How can a small protein cover an exposed hydrophobic patch while also accommodating the charged side chains around it? This site on HslV, the ATP-dependent protease subunit from Desulforudis audaxviator, posed that problem with a helix bearing valine, alanines and phenylalanines among arginines and carboxylates.

The target sequence was: MTFKGTTIVAVKRDGAVALAGDGQVGLGNGIIVKRDAVKLRRLYKDRVVAGFAGSVADAFALFERFEGKLEESQGNLRRAAVQLAKDWRTDKYLRRLEALLVVADREAVLLISGGGEVIEPDDGIIAVGSGGAFALAAARALARHTALPAVDIAREALQIASQICVHTNDRITVEQV

The starting design, a helical minibinder of 71 residues, was: SLEEKLKKLKALRDHLKEKGSVAEKFKEDFPIFYEPLAAINSEEDREEVLEALDYMIGELEKKLEKWRASQ

Predicted complex (target, then binder):
């Protein structure tokens, strides 16, 4: 049985960075077991916010390892992300994991994957998970055509995704970094 | 601290291994992961989590031994 129903969006705009995530936890096949889960975690003295899409076991191992990389890098987000991506690609256990990790501090938003890549988006917007494409499209449109701050773009993008994606609910948690 | 992280992870692993489930007392130590962990209802998913815990514990033990040897 696989846990489903995670949508995360991250927005950097005008010197501010925010992440939003929905509250739904499902078992697949449409069974909902939680509606108000918190999917964002503050790390490294509240200076970093992280979210993930993937299985619980994968995320558990990756968050623990990433927190260690942040400590070793004294909070340097890009260095910690690169170090995690290297381990993720090469470590016998981690390399099997299939997840996407979104991490941010007050200056950057990064996507980390098991392919050894660290991606910083050109427009400061990343979205992952079941409703990620819908949230990404909404966030991009809002950024191009409104003056909304990052926190409001992230919230509204998740709200819109929840109206489209059956695996994304409207119990949205938002964290400004 | 590494020691406190290791203690919490060992307690979770040992409890999950012995009881087959994740008790409410772990919610404060693992706030993001408690709800999904508490919802585990298959042997396959439980074994995946136990493997992840064994991996994490092993990596932290190596780190702690290395740190102690450097003192």
């Amino acid at each position: 049985m696989t846990f489903k129903g995670t949508t995360i969006v991250a927005v950097k705009r005008d010197g501010a960075v925010a992440l939003a995530g929905d509250g739904q936890v499902g078992l697949g096949n449409g069974i909902i077991v939680k509606r108000d889960a918190v999917k964002l975690r503050r790390l490294y003295k509240d200076r970093v916010v992280a979210g993930f899409a993937g299985s619980v076991a994968d995320a558990f191992a990756l968050f623990e390892r990433f927190e260690g990389k942040l400590e070793e890098s004294q909070g340097n987000l890009r260095r910690a992300a690169v170090q995690l991506a290297k381990d993720w690609r090469t470590d016998k256990y981690l390399r099997r994991l299939e997840a996407l990790l979104v991490v941010a501090d007050r200056e950057a938003v990064l996507l980390i994957s098991g392919g050894g890549e660290v991606i910083e988006p050109d427009d400061g917007i990343i979205a992952v998970g079941s409703g990620g494409a819908f949230a990404l499209a909404a966030a991009r449109a809002l950024a191009r055509h409104t003056a909304l701050p990052a926190v409001d773009i992230a919230r509204e993008a998740l709200q819109i995704a929840s109206q489209i994606c059956v695996h994304t609910n409207d119990r949205i948690t938002v964290e400004q970094v | 601290s590494l020691e406190e992280k290791l203690k919490k992870l060992k307690a979770l692993r040992d409890h999950l291994k012995e009881k087959g489930s994740v008790a409410e007392k772990f919610k404060e130590d693992f706030p993001i992961f408690y709800e999904p962990l508490a919802a585990i209802n298959s042997e396959e998913d439980r074994e995946e989590v136990l493997e992840a815990l064994d991996y994490m514990i092993g990596e932290l033990e190596k780190k702690l031994e290395k740190w102690r040897a450097s003192q």

Every structure and every effect on binding described here was predicted by computation, and none was measured.

In the starting model, binder residues L9, L12, F30, F33, L53 and M56 gathered around target F60. The binder's fourth helix also presented E51, Y55 and E59 to a more polar patch containing target R65, D91, Y93 and R96. Each round introduced mutations into the best design so far, called the template.

Round 1 tried E35->L/Y55->K, which was expected to reduce affinity sharply. Binder E35 had formed a salt bridge with target K34, while binder Y55 had hydrogen-bonded to target R65 and D91 and rested against Y93 and L94. The variant could not be placed reliably on the target, and neither mutation could be blamed alone.

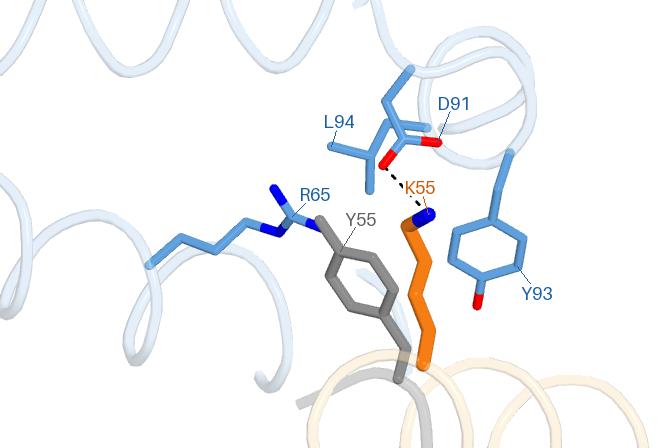
Binder Y55->K is shown with the old side chain in gray, the new one in orange, and target R65, D91, Y93 and L94 in blue. Here and below, any dashes link polar atoms that lie close in one sampled model; only those that persist from model to model count as bonds in the text.

In round 2, F30->M/E48->M was predicted to reduce affinity greatly. Binder F30, in a loop, had leaned on target F60, whereas binder E48, in the fourth helix, had only grazed target A57 and Y93. Losing an aromatic pairing may have mattered, but no dependable complex emerged to show this. The starting design remained the template.

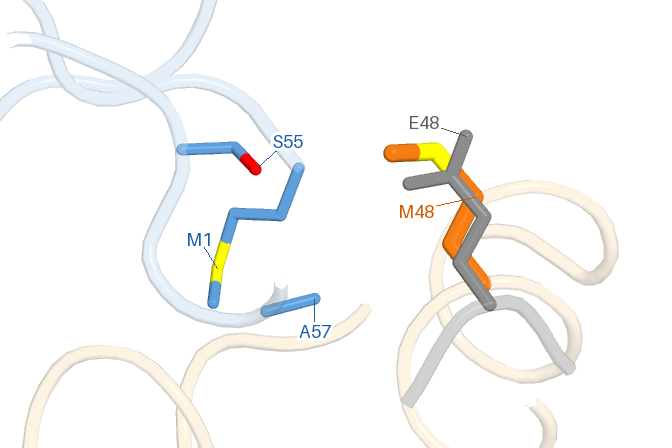
Binder E48->M is shown beside target M1, S55 and A57.

Round 3 introduced I32->Y/F33->W, and the pair was expected to enhance affinity. In the binder's loop, I32 had touched target L40 and R41; the tyrosine made a backbone hydrogen bond with R41, lay against R42 and hydrogen-bonded to D46. In the third helix, binder W33 kept target A59, F60 and F63 and exchanged F52 for R41. The larger rings may have filled the site better, outweighing losses such as the salt bridge from binder K5 to target E67. Both mutations entered the template.

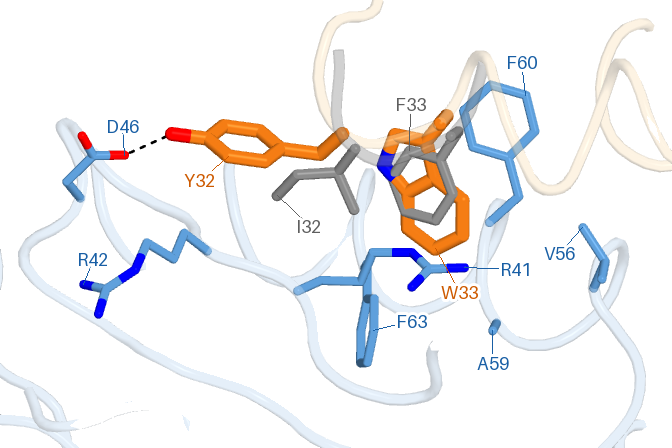
Binder I32->Y/F33->W is shown with target R41, R42, D46, F60 and F63, the old binder overlaid on the new pose.

L9->A/Y55->E, in round 4, was expected to reduce affinity substantially. Binder L9, in the first helix, had only brushed target F60, and alanine made no lasting contact. Binder E55 formed a salt bridge with target R65 but lost L94 and brought its negative charge close to D91. That repulsion and the missing ring plausibly cost more than the new bridge supplied.

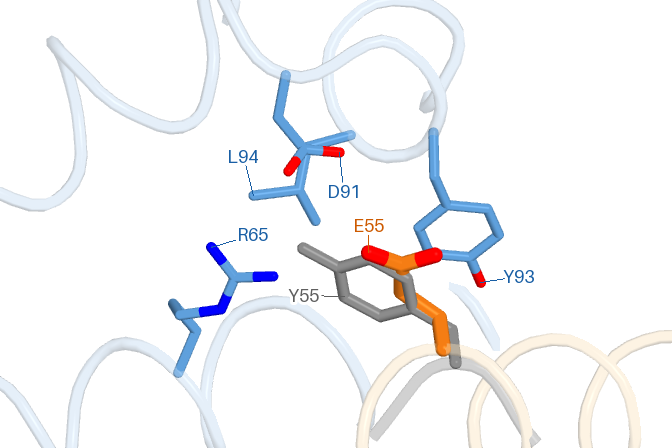
Binder Y55->E appears among target R65, D91, Y93 and L94.

Round 5 combined Y32->I/L37->A, and predicted affinity fell steeply. The mutations removed the binder tyrosine's hydrogen bond to target D46 and shortened a third-helix leucine that had contacted target F60. No reliable binding mode was found. Since the starting design had docked with I32, suspicion fell more on the lost leucine, though this was not tested separately.

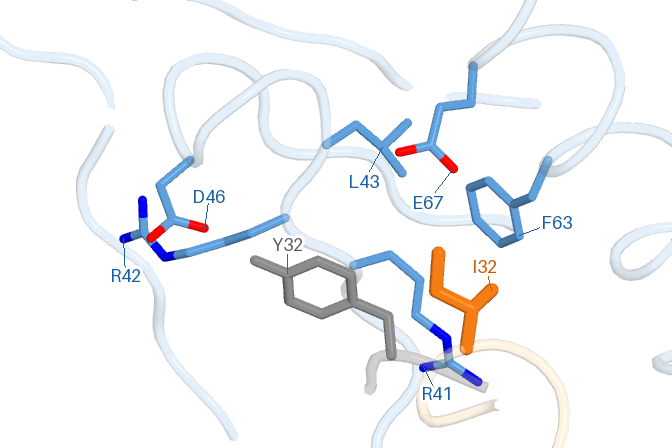
Binder Y32->I is drawn with target R41, R42, L43, D46, F63 and E67.

The single mutation of round 6, E48->R, was expected to enhance affinity. The glutamate had hardly engaged the target, but the arginine hydrogen-bonded to target S55 and formed a salt bridge with D58. A long, positive side chain apparently suited a place within reach of a target carboxylate. Elsewhere, binder W33 gained target F52 and V56, while binder Y32 lost its bond to target D46. R48 was carried forward.

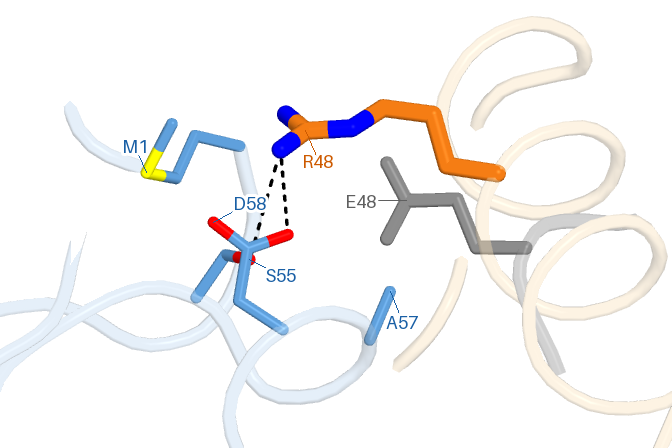
Binder E48->R is shown with target M1, S55, A57 and D58.

Round 7 brought I40->S/V49->L, also predicted to enhance affinity. Binder I40, in a loop, had lacked a steady partner, whereas serine settled against target M1. Binder V49 had touched only target A57, and the longer leucine reached F60 too, although binder L12 and L53 lost contact with that ring. Either mutation could have supplied the gain, and the template took both.

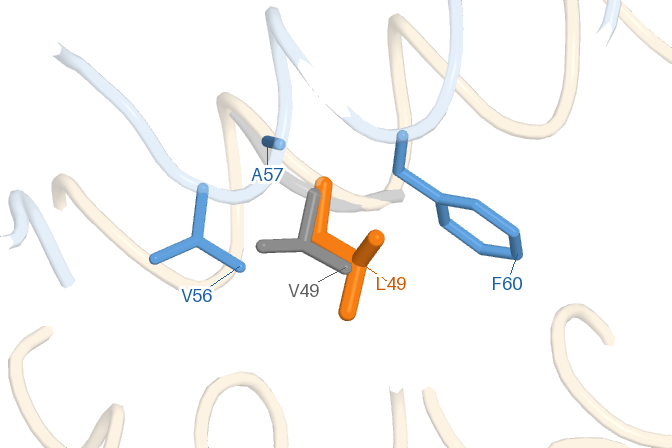
Binder V49->L appears beside target V56, A57 and F60.

In round 8, Y55->V was expected to reduce affinity. Valine still touched target Y93, but it lost the tyrosine's hydrogen bonds to target R65 and D91 and its contact with L94. This isolated change suggested that a small hydrophobic group could not replace a ring tipped with a hydroxyl.

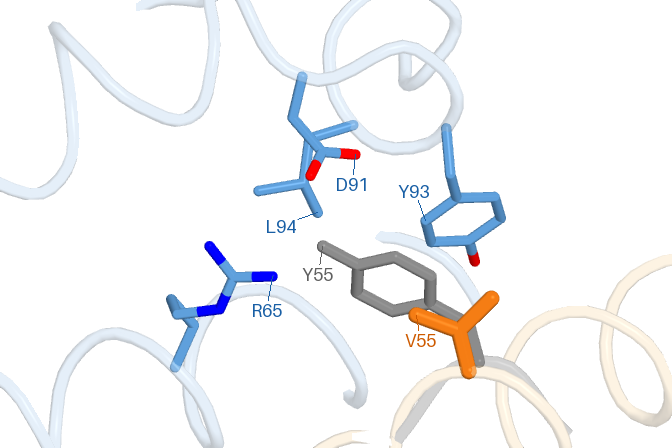
Binder Y55->V is drawn with target R65, D91, Y93 and L94.

A39->K followed in round 9 and reduced the predicted affinity. Binder A39, in the third helix, had made no persistent contact, and the lysine added a backbone hydrogen bond with target K34. Nearby contacts shifted, with binder W33 trading target F52 for R41. These changes did not clearly explain the decline, but an extra hydrogen bond was evidently no guarantee of improvement.

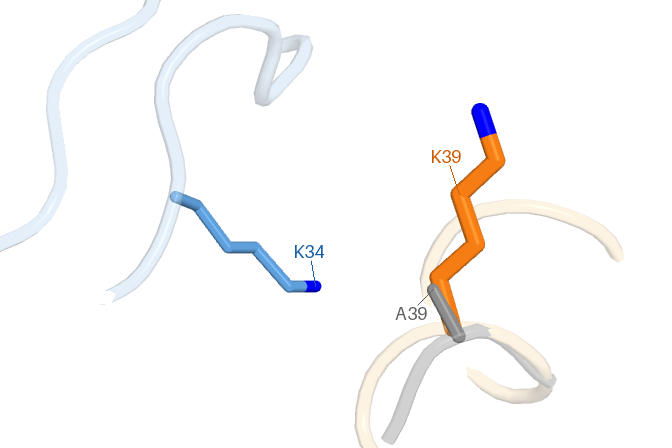
Binder A39->K is shown near target K34, with the old binder overlaid on the new pose.

Round 10 tested Y32->R/W33->F, which was expected to reduce affinity markedly. Binder R32 made backbone hydrogen bonds with target R41 and R42 and a salt bridge with E67. Binder F33 retained target A59, F60 and F63 but lacked the tryptophan's contacts with F52 and V56. One reading was that exposed polar bonds, which compete with water, could not repay the lost hydrophobic burial.

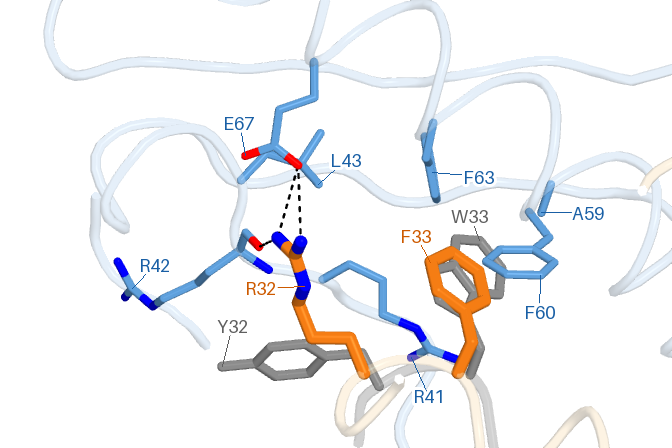
Binder Y32->R/W33->F appears with target R41, R42, A59, F60, F63 and E67.

With Y55->M in round 11, a large reduction in affinity was expected. Methionine lay against target A61 and Y93 but made neither of the tyrosine's hydrogen bonds. As with valine, hydrophobic contact alone seemed insufficient here. The contacts did not reveal why methionine fared worse than valine.

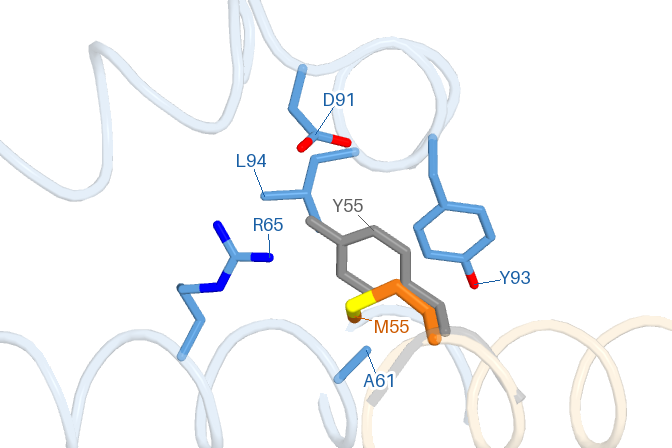
Binder Y55->M is shown among target A61, R65, D91, Y93 and L94.

Round 12 paired P36->K/E59->M and was predicted to reduce affinity severely. Binder P36 had nestled against target F3 and V56, and binder E59 had formed a salt bridge with target R65. The pair thus put a charge at a nonpolar contact and removed one from a polar contact. Either could have hurt, and the modelled complex was too uncertain to distinguish them.

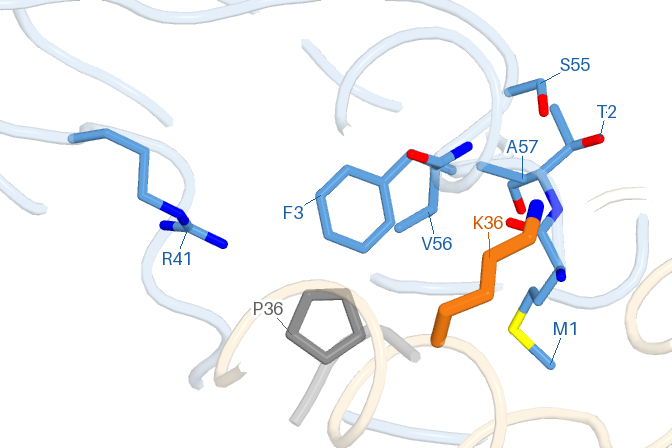
Binder P36->K, overlaid on the earlier design's pose, is shown with target M1, F3, R41 and V56.

Round 13 made F30->M by itself, and it was expected to reduce affinity. Where phenylalanine had rested on target F60, methionine only skimmed it, and binder K5 also stopped packing against target E64. A rigid, flat ring probably matched the target's phenylalanine better than a flexible chain did.

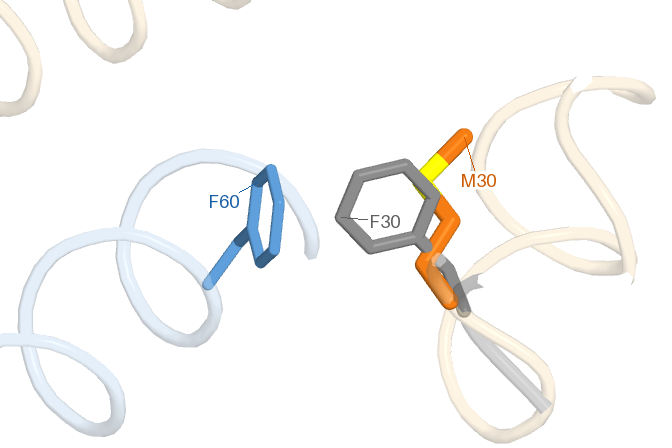
Binder F30->M is drawn beside target F60.

For L37->E/Y55->I in round 14, the prediction was greatly reduced affinity. Binder L37 had covered target V56 and F60, an unwelcoming surface for a carboxylate, and isoleucine could not reproduce the hydrogen bonds of binder Y55. Both explanations remained inferences, because the variant had no trustworthy placement.

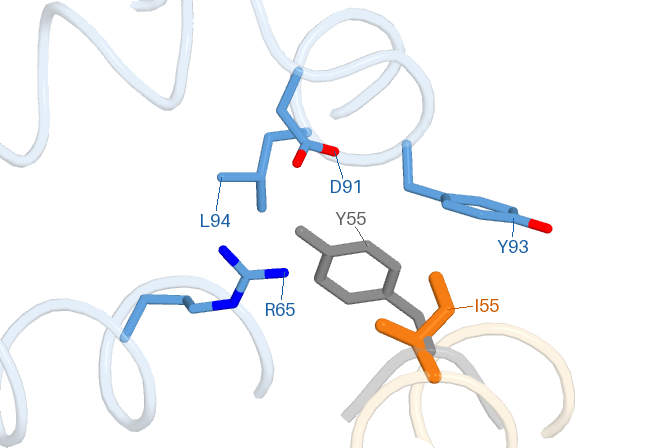
Binder Y55->I appears with target R65, D91, Y93 and L94.

In round 15, R48->L/Y55->K was expected to reduce affinity strongly. Binder L48 gave up the arginine's bonds to target S55 and D58 and scarcely reached the surface. Binder K55 kept only target Y93 and, despite its charge, formed no salt bridge with D91. The fourth helix had lost polar attachments at both positions, which probably explained the decline.

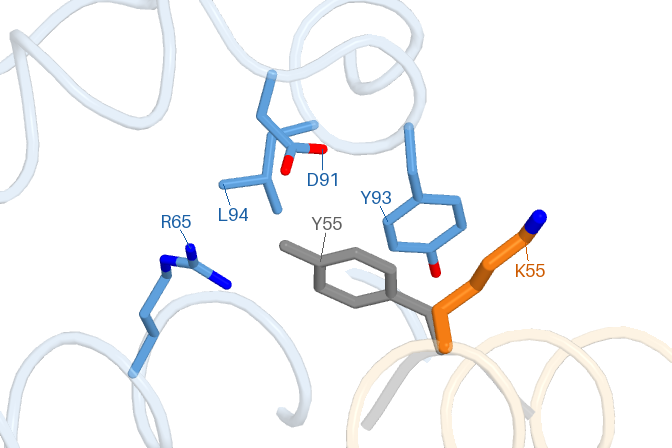
Binder Y55->K is shown beside target R65, D91, Y93 and L94.

Round 16 introduced W33->I/S40->W, and modelled affinity dropped far below the template's. Binder W40 spread over target M1, F3, L27 and V33, but binder I33 retained only target F60, and binder L37 lost target V56 and F60. Added bulk at the edge apparently did not compensate for a depleted centre, and may itself have disturbed the fit.

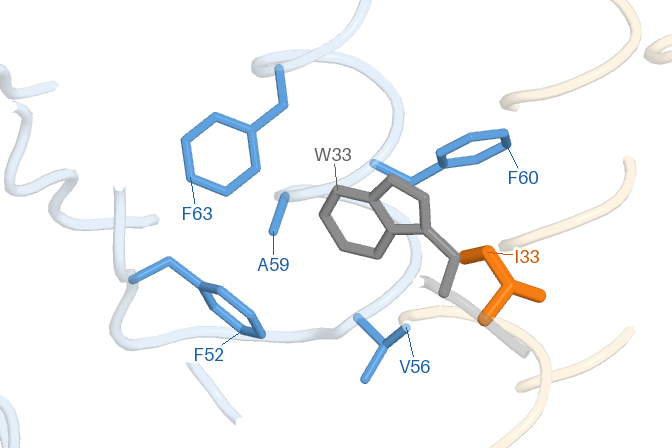
Binder W33->I is drawn with target F52, V56, A59, F60 and F63.

K5->A/L37->S, in round 17, was expected to reduce affinity sharply. Binder K5 had formed a salt bridge with target E64, and the small, polar serine was a poor substitute for leucine over target V56 and F60. No credible complex was obtained, as with the other replacements of binder L37, although each had come with a second mutation.

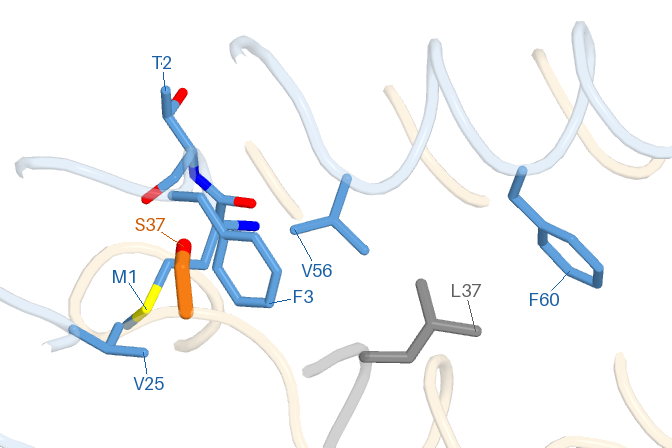
Binder L37->S, overlaid on the earlier design's pose, is shown with target M1, F3, V25, V56 and F60.

The best design was therefore the template from round 7, carrying I32->Y/F33->W/I40->S/E48->R/V49->L. Its interface was predicted with confidence, and its expected affinity was far greater than that of the starting design.

Its sequence was: SLEEKLKKLKALRDHLKEKGSVAEKFKEDFPYWYEPLAASNSEEDRERLLEALDYMIGELEKKLEKWRASQ

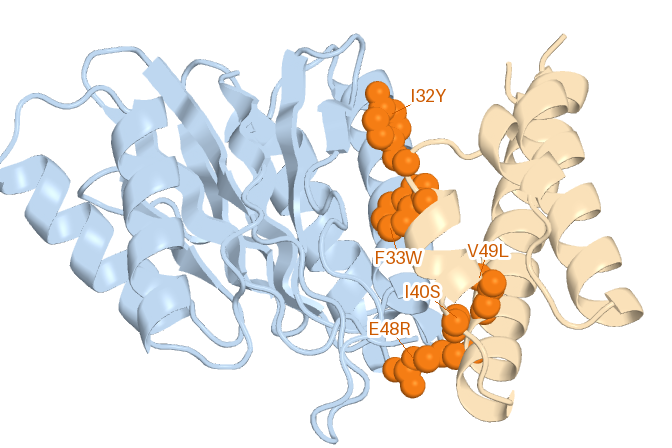
The final complex is shown with the target in pale blue, the binder in pale orange, and side chains that differ from the start as orange spheres.

Overall, the predictions favored broad hydrophobic coverage of target F60 and its neighbours V56, A57, A59 and F63. The binder supplied this through aromatic F30 and W33 and nonpolar P36, L37, L49 and M56. The preference for phenylalanine over methionine at position 30 was seen in isolation, whereas W33 shared its credit with Y32, and L49 with S40.

Around that centre, the predictions favored closely matched polar groups. The clearest were binder R48, reaching target S55 and D58, and binder Y55, whose ring met target Y93 and L94 while it hydrogen-bonded to R65 and D91. Binder E35, E51 and E59 kept salt bridges to target K34, R96 and R65, respectively. The changes to avoid, by these predictions, were replacing binder Y55, shrinking or adding charge to the central hydrophobic side chains, and giving up central packing in exchange for new contacts at the rim.